# Side-chain replacements in a minibinder against gamma-glutamylcyclotransferase

Target, a Paenibacillaceae gamma-glutamylcyclotransferase or possibly one domain of it: MISVFVYGTLLTGEANHGVAEPYLDAAAPGAVRGVLVDNGDYPALLIGKAAESDPEAIVYGEWLTISIEGLLAMDELEQYYGPGDLRNDYERVRITDVDGTRSGWVYIWSETRGCPPIRSGSWRER

Starting binder, 89 residues: QKMTKEEKIRKLRLFIELLEEGDAEEIKDAMRAFVRFKKQIPEFKDSDEAKEEVKELKEFFADIKDEMDEEIVEEFEEALDFVKKWLMQ

The predicted pose of the binder on its target:
């Protein structure tokens, strides 16, 4: 099984959760360091250097435990074709929960694309 | 219900990514998934892209095999030998 941190439309109860649902074993609350931005219809996470404007920011979401087929379905939704592919909209990278107990994959942007921050760090409470 | 060639290549790349970047459980799952996927590899016999991806997969496997359970290593090596017959030779 694969661990993926989700923070937007893939969250339980959100618009695209159904993409993950056929492949989903478990969902649990989690949090990562980063900045969340609002593109209107969906958010994006910035981490590391791209999040240096607010290095203490935390983004709240869920750790999904899914099959490899589920990860392929999420990659299609997020337009991720592999490391460094010029067609990529999101990149997919490793990340660790702020509590240090869990690691897995997350979809990110490398820049804000002019989108405003979601100051709460929570898509649900935006 | 059949995967396209592009979809199969994306799956091969995912196996490679998991072997390279995944945790121990993800690597094991990727190896098992590749064993199940191997029967689709001969459909790529004329694809240089598939040959390159399988070559990379073999290289990353060589780096990690001593760290994995003997049973999954044996199954994965048999799957690589099968694929080598159709793609790498």
């Amino acid at each position: 099984m694969i661990s993926v941190f989700v923070y937007g439309t893939l969250l339980t109860g959100e618009a695209n959760h159904g993409v993950a649902e056929p492949y989903l074993d478990a969902a649990a609350p989690g949090a990562v360091r980063g900045v969340l931005v609002d593109n209107g219809d969906y958010p994006a996470l910035l981490i590391g250097k791209a999040a240096e404007s607010d290095p203490e920011a935390i983004v709240y979401g869920e750790w999904l435990t899914i099959s490899i087929e589920g990860l392929l379905a999420m990659d299609e939704l997020e337009q991720y074709y592999g490391p460094g592919d010029l067609r990529n909209d999101y990149e997919r990278v490793r990340i660790t929960d702020v509590d240090g107990t869990r690691s897995g994959w997350v979809y990110i942007w490398s820049e804000t694309r002019g989108c405003p921050p979601i100051r709460s760090g929570s898509w649900r409470e935006r | 219900q059949k995967m396209t060639k592009e979809e199969k290549i994306r799956k091969l790349r995912l196996f490679i990514e998991l072997l390279e970047e995944g945790d121990a459980e993800e690597i094991k799952d990727a190896m098992r998934a590749f064993v199940r996927f191997k029967k689709q590899i001969p459909e790529f016999k004329d694809s240089d892209e598939a040959k390159e991806e399988v070559k990379e997969l073999k290289e990353f496997f060589a780096d990690i095999k001593d760290e994995m359970d003997e049973e999954i290593v044996e199954e994965f090596e048999e799957a690589l030998d099968f694929v080598k017959k159709w793609l790498m030779q």

The target site combines nonpolar side chains (I2, I68, L71, L72, W105), loop residues (M1, Y80, Y81, P83) and charged groups, including E69, R87, R92 and R94. The binder meets it with helix 1, helix 2 and the loop between them.

All structures and outcomes here come from computation, not experiment. Each variant is made from the running best, initially the starting binder, and compared with it.

## 1. E21D and E26A

Is the E21D/E26A variant expected to keep, gain or lose binding?

Result: It is likely to lose a great deal, and no reliable binding pose emerges. Binder E21, in helix 1, originally rests against target W105. E26, in helix 2, touches target I2, forms a salt bridge with R94 and hydrogen-bonds to W105. Aspartate shortens the reach at 21 and alanine removes the polar group at 26, so either could contribute.

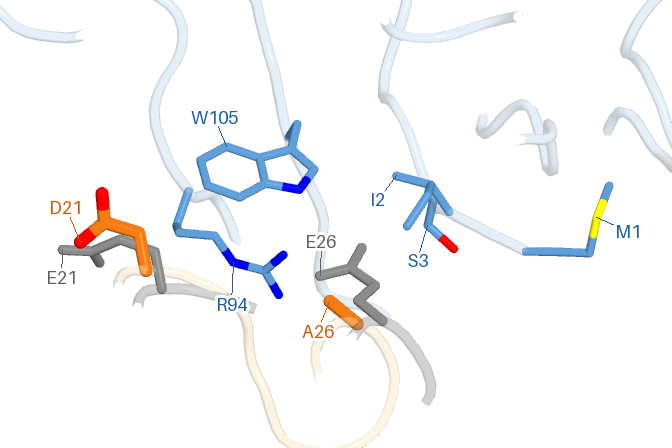
E26A and E21D near target I2, R94 and W105, with old side chains gray, new ones orange and target residues blue. Only one of the repeated predictions is pictured each time, with dashes for its possible hydrogen bonds; a bond that most other predictions lack is treated as absent in the text.

## 2. L18I and G22W

With L18I and G22W, is predicted binding enhanced?

Result: No, it is greatly diminished, and the model cannot place the binder with confidence. Binder L18, in helix 1, nestles against target I2, I68 and W105, while loop residue G22 only grazes R94 and W105. Isoleucine branches closer to the backbone and may fit poorly; tryptophan may crowd the loop.

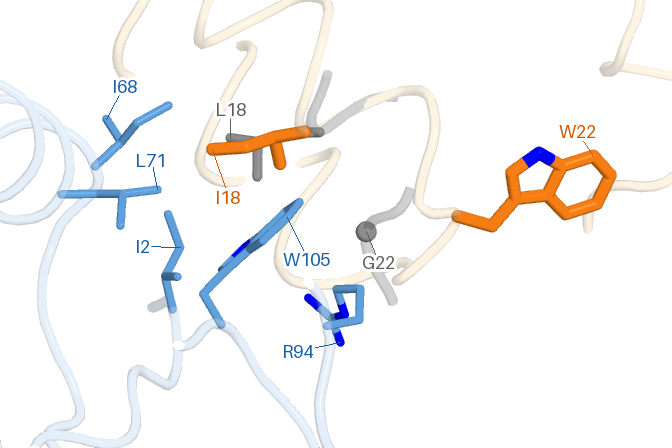
L18I and G22W with target I2, I68, R94 and W105.

## 3. E17N, G22D and E26S

How do E17N, G22D and E26S affect predicted binding?

Result: Very negatively, leaving no dependable pose. Binder E17, in helix 1, hydrogen-bonds to target Y80, pairs with R92 and lies against P83 and W105. Asparagine and serine may be too short to reach the partners of E17 and E26, and aspartate restricts a loop position where glycine allows flexibility.

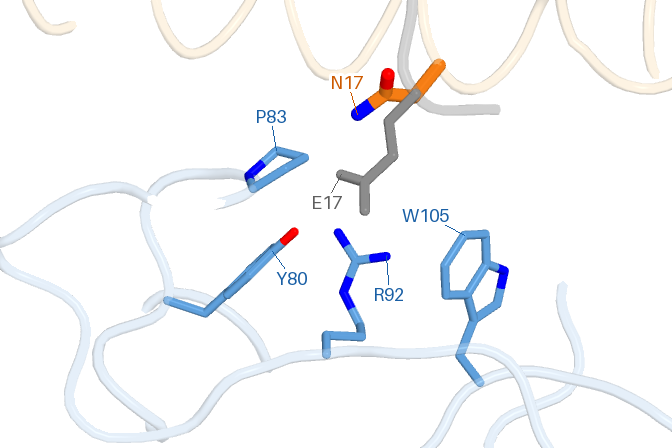
E17N, laid onto the earlier design's pose, with target Y80, P83, R92 and W105.

## 4. L14W, D29H and A30M

How does the L14W/D29H/A30M variant compare with the running best in predicted affinity?

Result: It falls far short, and its placement is uncertain. Binder L14, in helix 1, sits against target L71 and L72. In helix 2, D29 hydrogen-bonds to the target's M1 backbone and A30 brushes I68. All three replacements add bulk, so crowding is plausible, though its source is unresolved.

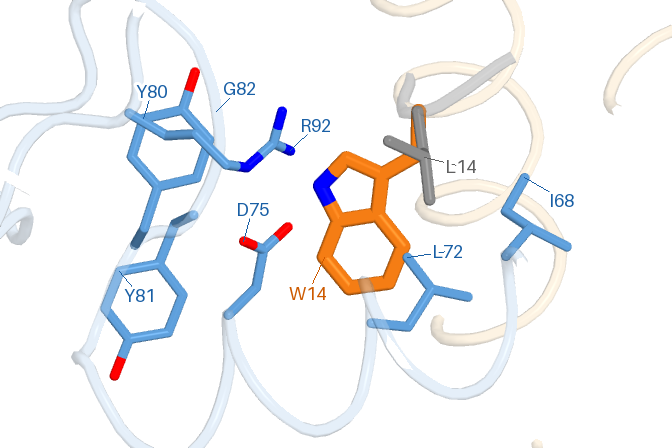
L14W with target I68, L72, D75 and Y80.

## 5. R10L and L18F

After R10L and L18F, is the binder expected to attach better?

Result: No, far less well, with no convincing pose. Binder R10, in helix 1, originally leans on target Y81, and leucine there gives up length and charge. Phenylalanine at 18 brings a rigid ring that may not fit among target I2, I68 and W105.

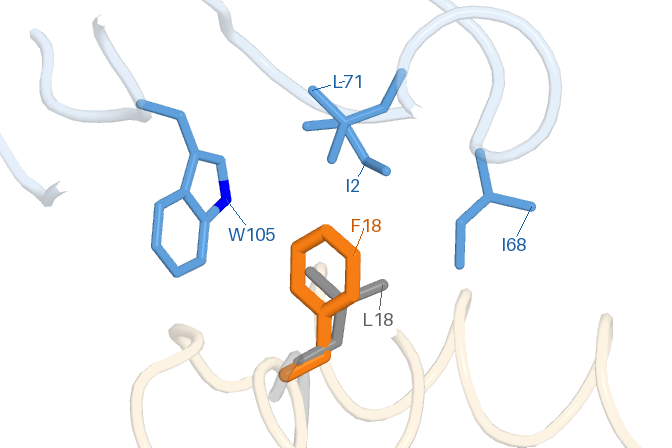
L18F with target I2, I68, L71 and W105.

## 6. E6N and E17K

Do E6N and E17K compromise predicted recognition of the target?

Result: Yes, severely, and the model settles on no pose. Binder E6, in helix 1, has only a glancing contact with target R87. E17K is the likelier cause, since it turns the salt-bridge partner of target R92 into a like charge.

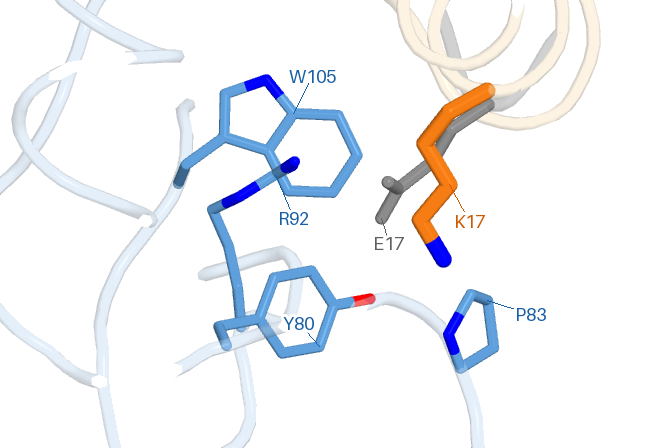
E17K with target Y80, P83, R92 and W105.

## 7. K11R, L18Y and D23H

Should K11R, L18Y and D23H together keep, gain or lose binding?

Result: A large loss is predicted, without a trustworthy pose. Binder K11, in helix 1, pairs with target E69 and touches L72, and arginine preserves its charge. Tyrosine at 18, however, pushes a bulky, polar-tipped ring toward nonpolar target residues, while histidine removes the acid through which binder D23 pairs with target R94.

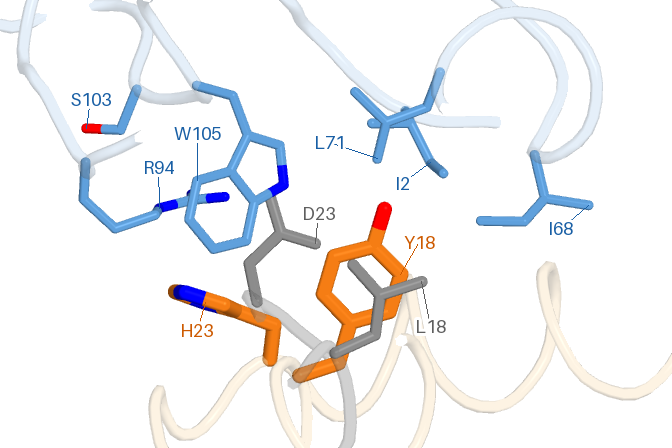
L18Y and D23H with target I2, I68, R94 and W105.

## 8. K11R, F15Y and E53L

Do K11R, F15Y and E53L enhance predicted binding?

Result: Yes, and this variant becomes the running best. Binder R11 stays against target L72 but lacks the salt bridge to E69 in this model. Y15, in helix 1, skims target I68, where F15 has no steady contact. Position 53, in helix 3, makes no lasting target contact either way.

Elsewhere, binder E26 gains packing against target W105 and L18 loses it against I2. These shifts do not clearly explain the gain, but K11R alone now seems an unlikely cause of variant 7's loss.

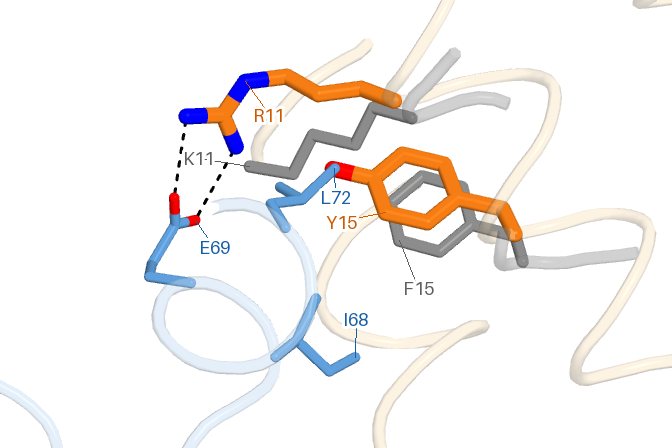
K11R and F15Y with target I68, E69 and L72.

## 9. E21W, G22S and D23Y

What do E21W, G22S and D23Y do to predicted binding?

Result: They weaken it sharply, and no pose is credible. In the running best, binder E21 and G22 lie at the fringe of target R94 and W105, and D23 pairs with R94. Losing that pairing, adding two large rings or stiffening the loop could each matter.

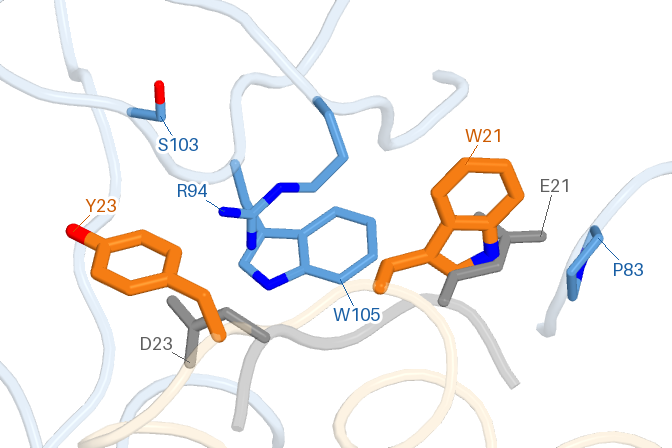
E21W and D23Y with target P83, R94 and W105.

## 10. R13P, E25A and E26L

Where does the R13P/E25A/E26L variant stand against the running best in predicted affinity?

Result: Far below it, with the binder's position unresolved. Binder R13 sits near the like charge of target R87, but proline relieves this at the risk of breaking helix 1. E25, in helix 2, has no steady target contact to lose. Leucine cannot reproduce the polar bonds from binder E26 to target R94 and W105.

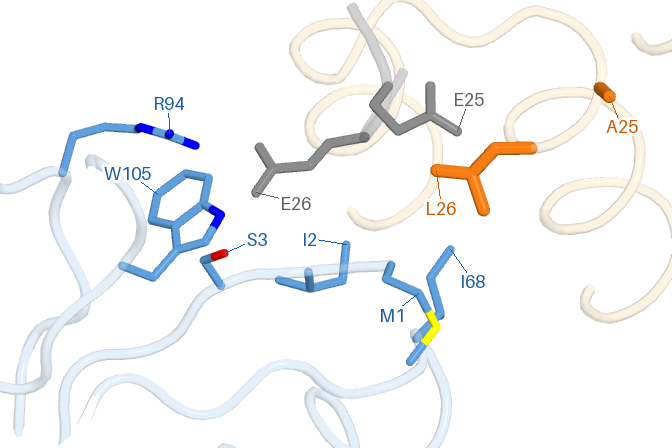
E26L and E25A, laid onto the earlier design's pose, with target M1, I2, R94 and W105.

## 11. R10L, R11V and E21Q

With R10L, R11V and E21Q, is the binder predicted to attach better?

Result: No, about as before, so the running best stays. Binder L10 still touches target Y81 but lacks arginine's hydrogen bond to the Y80 backbone. V11 keeps contact with target L72, and Q21 settles against W105. Binder L18 regains target I2, while E26 loses its packing on W105.

Charge appears dispensable at these three positions, at least in combination. The tolerance of R10L also points toward L18F as the problem in variant 5.

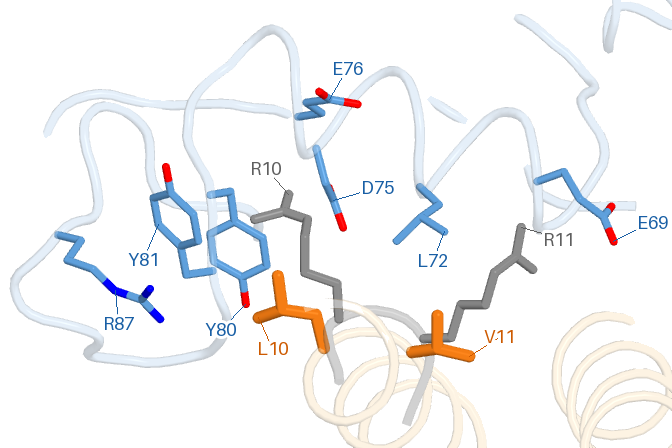
R10L and R11V with target E69, L72, Y80 and Y81.

## 12. E17Y and E21L

Do E17Y and E21L impair modelled recognition of the target?

Result: Yes, greatly. Binder Y17 lies against target Y80, G82, P83 and R92, but loses the hydrogen bond to Y80 and the salt bridge to R92. L21 makes only slight contact with target P83, R94 and W105. Although binder R10 gains a hydrogen bond to target Y81, the outcome suggests that ring packing cannot replace polar bonding at 17.

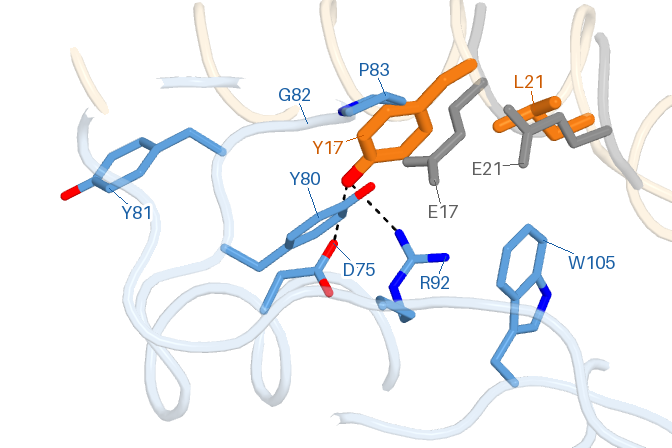
E17Y and E21L with target Y80, P83, R92 and W105.

## 13. R11F, E17D and E25R

Is the R11F/E17D/E25R variant likely to keep, gain or lose binding?

Result: It is expected to lose heavily. Binder D17 retains target P83 and the R92 salt bridge but no longer reaches Y80, suggesting that charge alone is insufficient. F11 rests against target E69 and L72, and R25 grazes M1. Binder R10 and L18 gain packing, but E26 loses some, and E7 comes near the like charge of target E76, another possible cost.

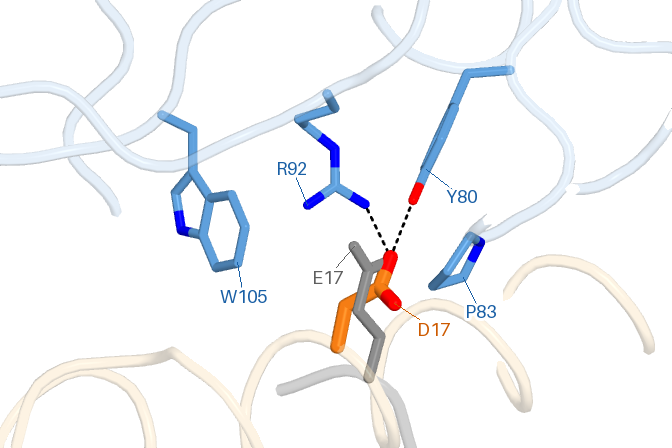
E17D with target Y80, P83, R92 and W105.

## 14. E17Q and E56Q

With E17Q and E56Q, is computed binding enhanced?

Result: Yes, and both replacements join the running best. Glutamine has glutamate's length and can both donate and accept hydrogen bonds. Binder Q17 keeps target Y80 and P83, trades the R92 salt bridge for a hydrogen bond and adds packing against W105, which binder E26 gives up. Binder R13 also gains a salt bridge to target D85.

Position 56, in helix 3, has no steady target contact before or after. E17Q is therefore the more plausible contributor, though it is not tested alone.

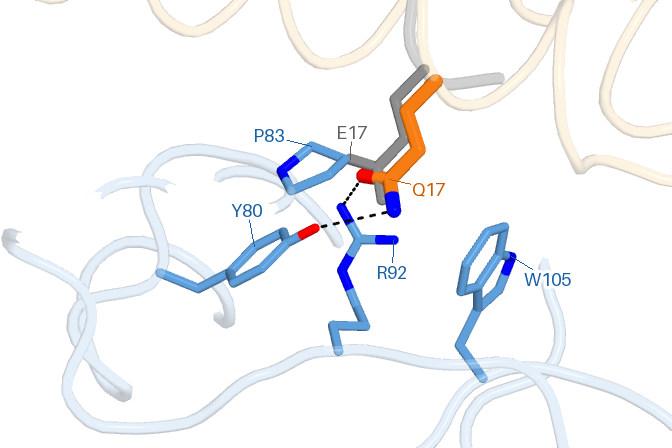
E17Q with target Y80, P83, R92 and W105.

## 15. E6Q, D29P and A30I

How is predicted binding affected by E6Q, D29P and A30I?

Result: Negatively, and by a wide margin. Binder Q6 loses the salt bridge that E6 makes with target R87 in the running best. P29 loses the hydrogen bond to the target's M1 backbone and may distort helix 2. I30 presses more closely on target I68, but binder L18 takes over target L71 from L14, and E26 loses its hydrogen bond to W105. The added nonpolar contact apparently does not compensate.

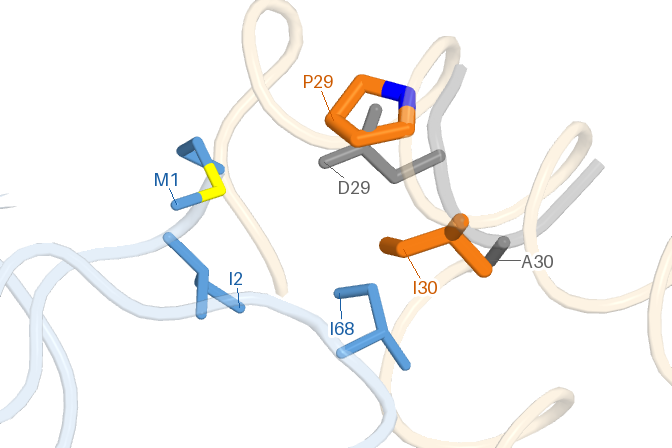
D29P and A30I with target M1, I2 and I68.

## 16. R10D, L14F and E25P

How does the R10D/L14F/E25P variant compare with the running best in expected affinity?

Result: It falls short. Binder R10 now hydrogen-bonds to the target's D75 backbone and touches E76; D10 instead pairs with R87 but sits near the like charge of D85. F14 keeps leucine's contacts with target I68, L71 and L72. P25 loses the hydrogen bond E25 now makes to the target's M1 backbone, and binder Q17 loses its bond to target R92. Disturbed polar contacts may explain the decline.

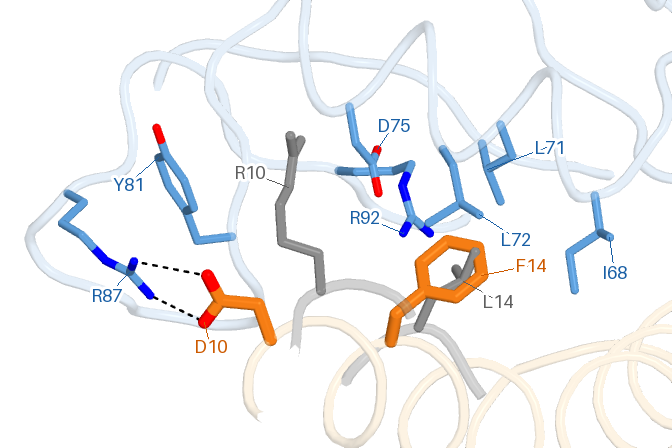
L14F and R10D with target I68, L71, L72, D75 and R87.

## The overall best design

Variant 14 is the overall best, carrying K11R, F15Y, E17Q, E53L and E56Q. It is predicted to bind far better than the starting design, with a confidently modelled interface. In the final model, binder Y15 and A33 rest against target I68, and R11 does form a salt bridge with E69.

Final binder: QKMTKEEKIRRLRLYIQLLEEGDAEEIKDAMRAFVRFKKQIPEFKDSDEAKELVKQLKEFFADIKDEMDEEIVEEFEEALDFVKKWLMQ

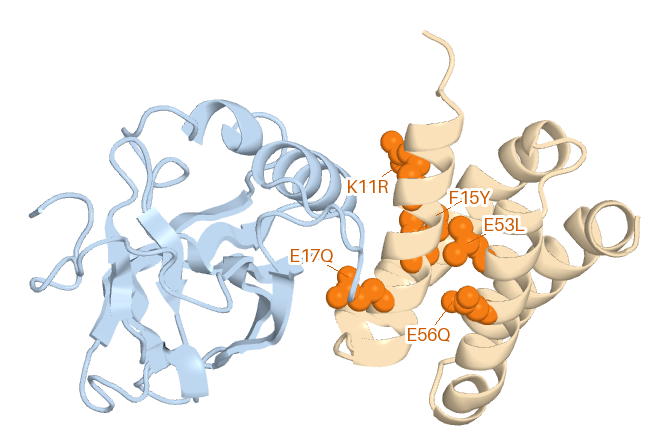
The whole final complex, with the target pale blue, the binder pale orange and side chains that differ from the start as orange spheres.

## What this target wants from a binder

The predictions favor leucines at binder positions 14 and 18, covering target I2, I68, L71, L72 and W105. At 17 they favor glutamine, with glutamate also workable: both are long enough to bond to target Y80 and R92. They also favor keeping binder D23 and E26 paired with target R94, glycine at 22, and acids at 6, 25 and 29 facing target R87 and the M1 backbone. Binder positions 10, 11 and 21 appear more flexible, accepting leucine, valine and glutamine together.

Because replacements always come in groups, the cautions are inferences. The predictions disfavor rings at binder 14 or 18, isoleucine at 18, shorter, positive or aromatic side chains at 17, loss of the acid at 23 or 26, and proline in the two contacting helices.